# A minibinder for Clostridium YqfC

The target is YqfC, a sporulation protein from Clostridium; the sequence used here may be just one domain of it.

Target sequence: MSRLERNKESKLEKLDIPKDIVLSFPKIEIIGRNEIRIENHKGIIIFDKQEIKLKTKVGVLKILGDNFNLLFMGGETLIIEGDLKSLEYEGGK

The binder is a helical miniprotein of 84 residues, starting as: SRRRRFLRAVRSIAEELKKAAEEGDEESLRALMSALARPLSNYFNGGSDEAAAAYKSRLESRFSLDEVKAMSVDEFIAAVLRLQ

Predicted complex (target, then binder):
């Protein structure tokens, strides 16, 4: 990691002290409509062809689509391929 | 390779299944068993929906929580691969 990148990371950490709490929140990356990467999940409730439900610190994440295929799961990381239709938190705001 | 990607997916799911079994988390165990169905169908059956449904049913009935807890990851993977 370059010296500039390390300095940038250090400044962000100081400016975002409440961000330690935010960094425990789920991070969701969607690439196109066909790949979903999730970090900091708290477990799987449902994994089906058309539906995935995950526990997170901020609620249950519901992912709807088709042809869901789990490519990798390790630690709190999950990588899924499939045809994404919608993504929502159940019962939350 | 296709085989390597398949086995990596199956192994990662199997490791999480073992953790769920050790924690007594039957909900996660069932969800992870279901998650194995599509990789198996894609690899052995050309992505057939009928094959995936059959794998899901067999996986949900074949392994109890106690059986998964007692197996090594490698033993579990071997047992799963014998379902095809």
């Amino acid at each position: 990691m370059s010296r500039l990148e390390r300095n940038k990371e250090s400044k962000l950490e100081k400016l975002d002290i409440p961000k330690d709490i935010v960094l425990s929140f789920p991070k969701i990356e969607i690439i196109g409509r066909n790949e979903i990467r999730i970090e900091n999940h708290k477990g799987i409730i449902i994994f089906d062809k058309q539906e995935i439900k995950l526990k997170t610190k901020v609620g249950v994440l519901k992912i709807l689509g088709d042809n869901f295929n789990l490519l990798f799961m390790g630690g709190e990381t999950l990588i899924i391929e499939g045809d994404l239709k919608s993504l929502e938190y159940e019962g939350g705001k | 390779s296709r085989r390597r990607r398949f086995l990596r997916a199956v192994r990662s799911i199997a490791e999480e299944l073992k953790k769920a079994a050790e924690e007594g988390d039957e909900e996660s165990l069932r969800a992870l068993m279901s998650a194995l169905a599509r990789p198996l169908s894609n690899y052995f059956n050309g992505g057939s929906d009928e094959a995936a449904a059959a794998y899901k049913s067999r996986l949900e009935s074949r392994f109890s929580l106690d059986e998964v807890k007692a197996m090594s990851v490698d033993e579990f993977i071997a047992a799963v691969l014998r379902l095809q």

The site consists mainly of two stretches of strand and their adjoining loops, target Ile44 to Lys49 and Phe68 to Gly75. The binder's first helix lies against target Leu70 to Met73, its second reaches both stretches, and its third meets target Asp48 and Lys49.

All structures and outcomes here come from prediction, and none has been measured. Each mutant is compared with the template, the best design up to that point.

## Lysine in place of Arg5

With lysine in place of binder Arg5, in the first helix, predicted binding is essentially unchanged. Neither side chain makes a steady contact with the target, and the positive charge is conserved. The template keeps arginine.

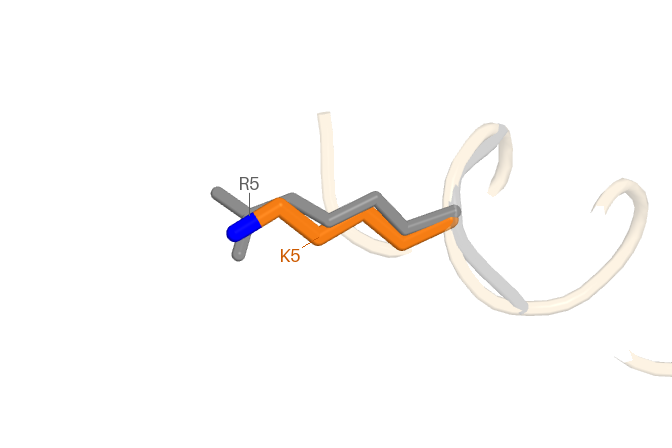
Lysine in place of Arg5, old side chain gray and new orange, with no target residue (blue in the close-ups) near enough to draw. Here and below, any dashes link polar atoms that lie close in one sampled model; the text counts only contacts that most of the models share.

## Valine in place of Ala35

Valine in place of binder Ala35 is predicted to be very harmful. The alanine, in the second helix, rests against target Phe47, whereas the mutant cannot be placed reliably on the target. A branched side chain probably needs more room than this spot offers, and valine also suits helices less well. Alanine stays.

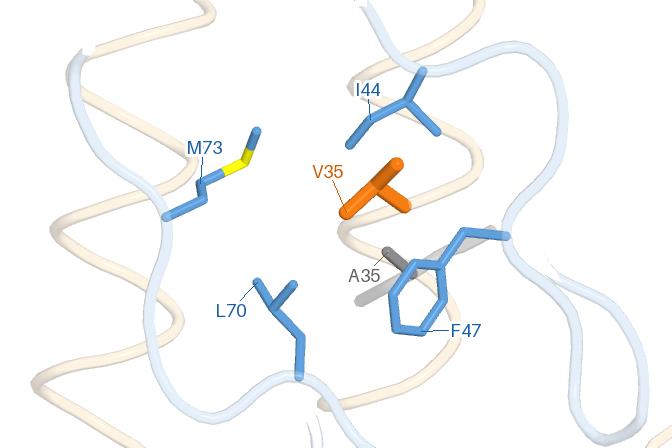
Valine in place of Ala35, with target Ile44, Phe47, Leu70 and Met73.

## Glycine in place of Asp25

Glycine in place of binder Asp25 is computed to be strongly unfavorable and is dropped. This loop residue has no lasting target contact, yet the mutant's binding position becomes uncertain. Contacts do not explain this; the aspartate may steady the start of the second helix, which flexible glycine would do poorly.

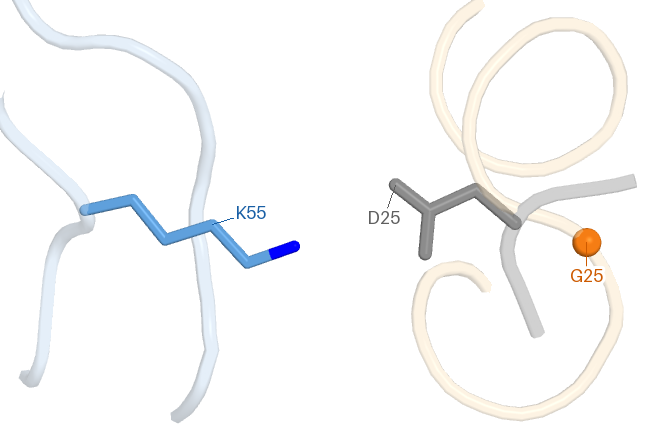
Glycine in place of Asp25, overlaid on the template's pose, with target Lys55.

## Aspartate in place of Lys56

Predicted binding is sharply reduced by aspartate in place of binder Lys56. The lysine, in the third helix, forms a salt bridge with target Asp48, and without it no dependable complex emerges here. Two facing negative charges could repel, though charge need not be the whole explanation. Lysine is retained.

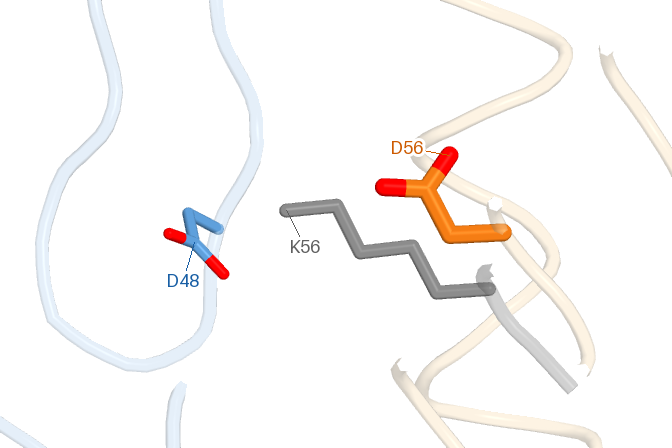
Aspartate in place of Lys56, with target Asp48.

## Methionine in place of Arg8

Methionine in place of binder Arg8 is predicted to weaken binding greatly. The arginine, in the first helix, lies against target Phe72, while the mutant has no trustworthy pose. Arginine's flat, charged tip can interact well with an aromatic ring, and hydrophobicity alone may be a poor substitute. The change is discarded.

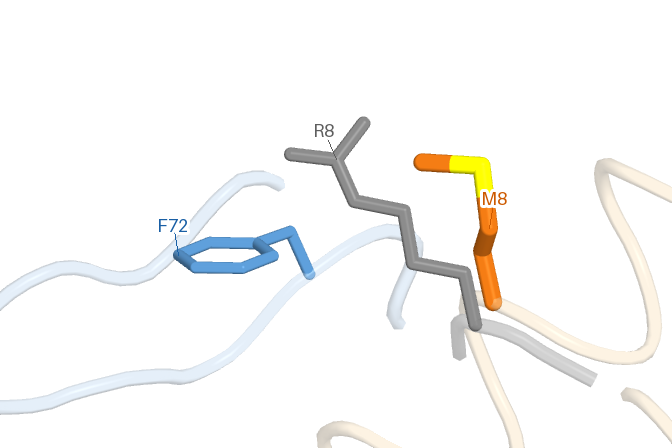
Methionine in place of Arg8, with target Phe72.

## Methionine in place of Leu32

The mutant with methionine in place of binder Leu32 is far inferior by the score. Both side chains reach from the second helix to target Met73, but nearby binder Glu27 loses target Ile45, and binder Ala31 loses Ile45 and Ile46. Binder Glu16 gains contacts with target Gly74 and Gly75, and binder Asn42 a hydrogen bond to target Asn69, without making up the difference. The pattern suggests that leucine's shape helps seat the helix, and leucine remains.

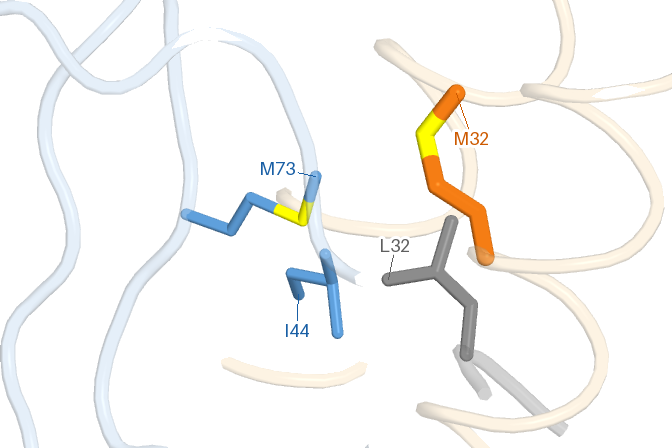
Methionine in place of Leu32, with target Ile44 and Met73.

## Valine in place of Ser12

Valine in place of binder Ser12 is computed to be highly unfavorable. From the first helix, the serine fits against target Phe72 and Met73 and hydrogen-bonds to the Met73 backbone; the mutant finds no convincing placement. Valine is bulkier and has no hydroxyl, so it probably spoils both the fit and the bond. Serine stays.

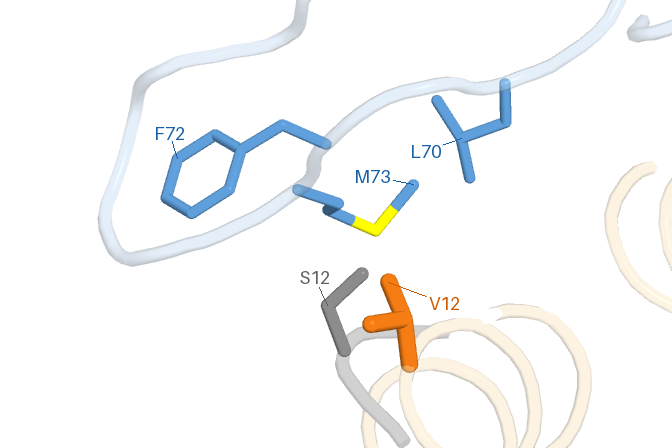
Valine in place of Ser12, with target Leu70, Phe72 and Met73.

## Phenylalanine in place of Leu32

Phenylalanine in place of binder Leu32 is predicted to be severely harmful. Leucine nestles against target Met73, but with the aromatic ring the arrangement of the two chains is unresolved. As with methionine, being hydrophobic is not enough, and the ring may be too large. This change is also dropped.

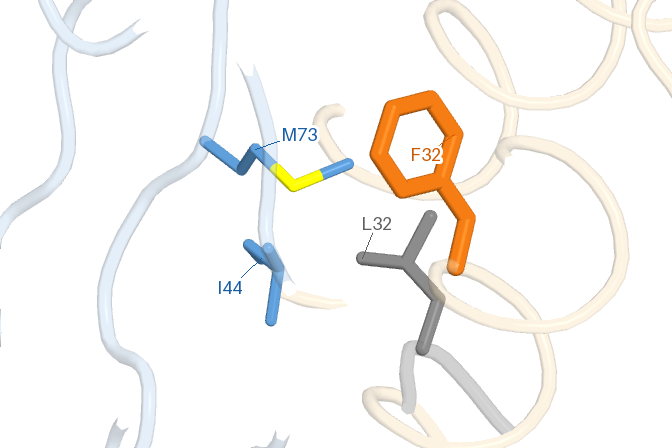
Phenylalanine in place of Leu32, with target Ile44 and Met73.

## Valine in place of Leu32

With valine in place of binder Leu32, predicted binding is reduced, though less severely. Valine still touches target Met73, but binder Glu27 loses target Ile45, and binder Ala31 loses Ile44 and Ile45. Binder Glu16 again picks up target Gly74 and Gly75, and binder Arg38 meets target Lys49. Longer, bulkier and shorter replacements all do worse, pointing to a need for leucine's particular shape. The template keeps it.

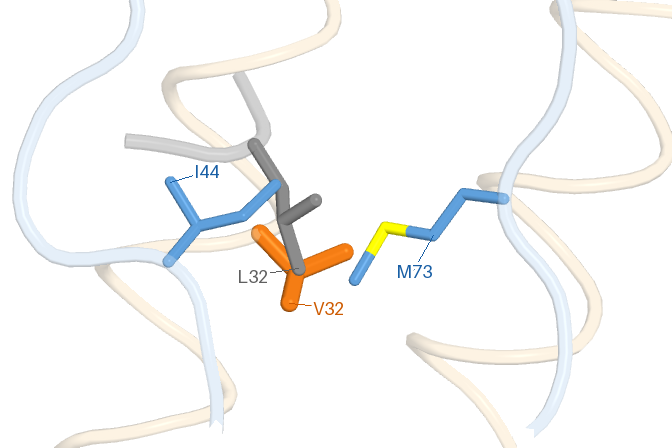
Valine in place of Leu32, with target Ile44 and Met73.

## Arginine in place of Lys56

Arginine in place of binder Lys56 is predicted to weaken binding substantially. It preserves the salt bridge to target Asp48, so the contacts leave the loss unexplained. Since both aspartate and arginine fare badly, charge alone cannot account for the preference for lysine, which stays.

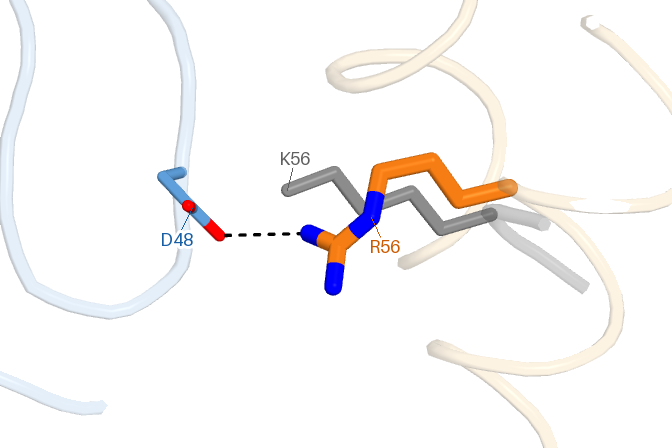
Arginine in place of Lys56, with target Asp48.

## Alanine in place of Pro39

Predicted binding is greatly improved by alanine in place of binder Pro39. The proline, in the second helix, only grazes target Asn69 and Leu70, and alanine just brushes Asn69. The larger differences lie elsewhere: binder Leu32 now reaches target Ile44, binder Asn42 hydrogen-bonds to target Asn69, and binder Arg38 shifts from target Asn69 to Lys49. The salt bridge from binder Lys56 to target Asp48 disappears, so it is evidently dispensable in this mutant.

Proline lacks the backbone NH that a helix uses for hydrogen bonding, so alanine probably lets the helix settle more regularly along the site. This mutant becomes the template.

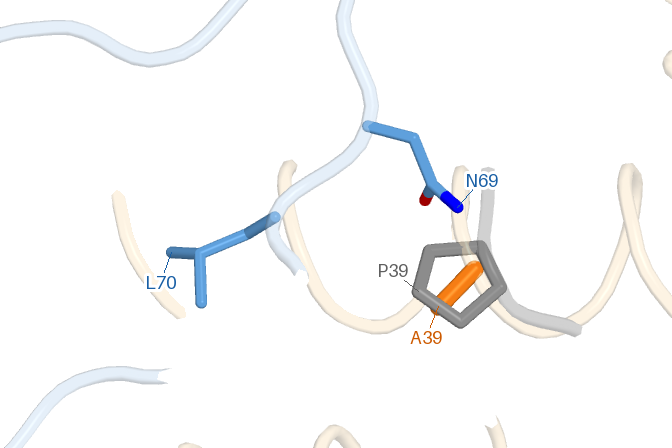
Alanine in place of Pro39, with target Asn69 and Leu70.

## Serine in place of Ile13

Serine in place of binder Ile13 is predicted to be harmless, with no clear benefit. Isoleucine, in the first helix, presses against target Leu70, while serine only skims Leu70 and Met73. New contacts may compensate: binder Ala9 meets target Leu70, binder Glu16 meets target Gly74, and binder Arg5 forms a salt bridge with target Glu81. The template retains isoleucine.

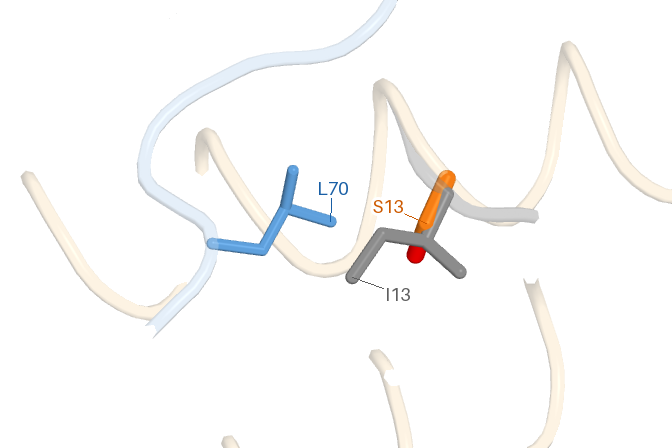
Serine in place of Ile13, with target Leu70.

## Lysine in place of Glu27

Lysine in place of binder Glu27, early in the second helix, leaves predicted binding about the same. Both residues lie against target Ile45, but the charge reversal removes a salt bridge to target Lys55. That pair apparently contributes little, as is common for salt bridges exposed to water. The change is not adopted.

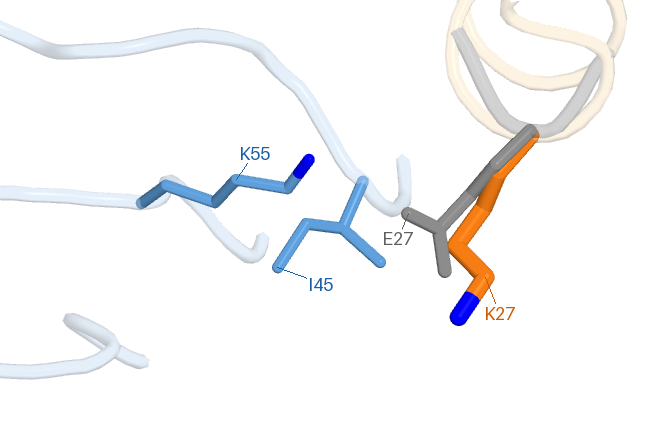
Lysine in place of Glu27, with target Ile45 and Lys55.

## Asparagine in place of Ser12

Asparagine in place of binder Ser12 is computed to be very unfavorable. It still touches target Phe72 but loses Met73, including the backbone hydrogen bond. Binder Arg8 also parts from target Phe72, and binder Ala9 from target Leu71. Although polar, asparagine seems too large to let the helix sit as close as serine does, and it is discarded.

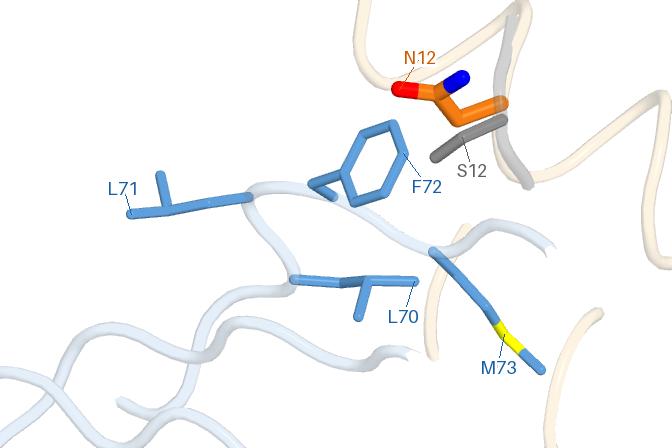
Asparagine in place of Ser12, with target Leu70, Leu71, Phe72 and Met73.

## Threonine in place of Glu27

Threonine in place of binder Glu27 is predicted to strengthen binding. It keeps the contact with target Ile45 and gives up the salt bridge to target Lys55, just as lysine does, so contacts alone do not explain the gain. A short, uncharged side chain with a methyl group may suit the isoleucine better than either long, charged one. Thr27 joins Ala39 in the template.

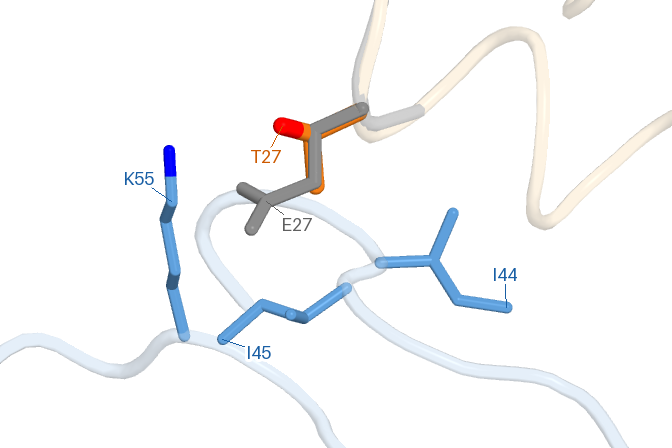
Threonine in place of Glu27, with target Ile44, Ile45 and Lys55.

## Methionine in place of Ala9

Methionine in place of binder Ala9 is predicted to be highly harmful. Alanine, in the first helix, sits against target Leu71; methionine reaches Leu70 instead, and binder Ser12 loses its packing against target Phe72 and Met73. The long side chain probably nudges the helix out of its close fit. Alanine is kept.

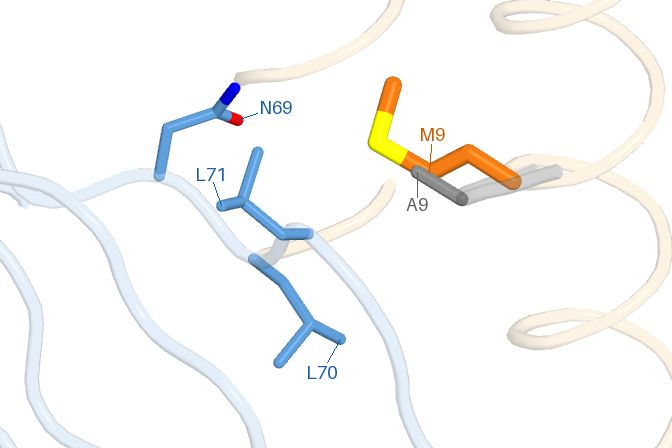
Methionine in place of Ala9, with target Asn69, Leu70 and Leu71.

## Glycine in place of Ser12

Predicted binding is reduced with glycine in place of binder Ser12, though less than with asparagine. Glycine makes only glancing contact with target Met73, losing the hydrogen bond and the contact with Phe72. Binder Ala9 also loses target Leu71, and binder Ala35 loses target Leu70. Smallness alone seems insufficient, since all three replacements lack serine's compact hydroxyl. Serine remains.

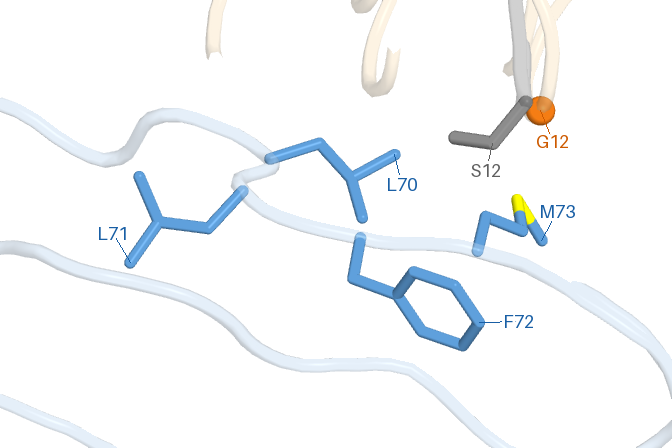
Glycine in place of Ser12, with target Leu70, Leu71, Phe72 and Met73.

## What the predictions favor at this site

The best design carries alanine in place of Pro39 and threonine in place of Glu27. Its interface is modelled with confidence, and its predicted binding is much improved over the start.

Final sequence: SRRRRFLRAVRSIAEELKKAAEEGDETSLRALMSALARALSNYFNGGSDEAAAAYKSRLESRFSLDEVKAMSVDEFIAAVLRLQ

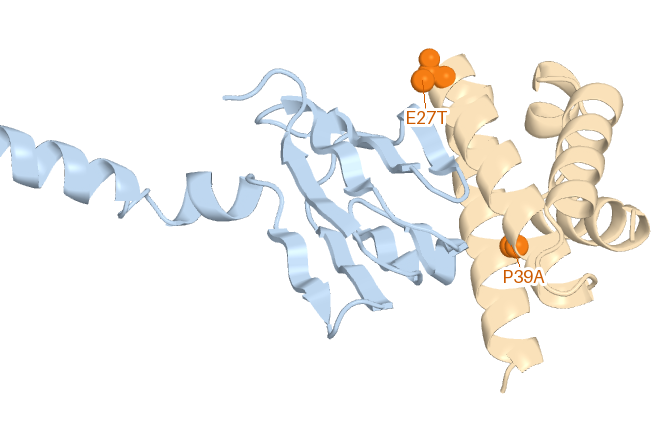
The whole final complex, target pale blue and binder pale orange, with the changed side chains as orange spheres.

The predictions favor two helices lying close against the target's hydrophobic strand residues. On the binder's first helix, that means arginine at 8 against target Phe72, a small alanine at 9 against Leu71, and serine at 12 to bond with the Met73 backbone. On the second, they favor a compact threonine at 27 beside target Ile45, leucine at 32 between Ile44 and Met73, alanine at 35 against Phe47 and Leu70, and helix-friendly alanine at 39. Binder Ser28, Ser34 and Asn42 add hydrogen bonds and Asp49 a salt bridge, though none is tested by mutation.

Binder positions 5 and 13 tolerate the replacements tried, while Asp25 and Lys56 are best left alone for reasons the contacts do not settle. The predictions disfavor extra bulk at 9, 12 and 35, glycine at 12 or 25, other hydrophobic shapes at 32, and proline within the second helix.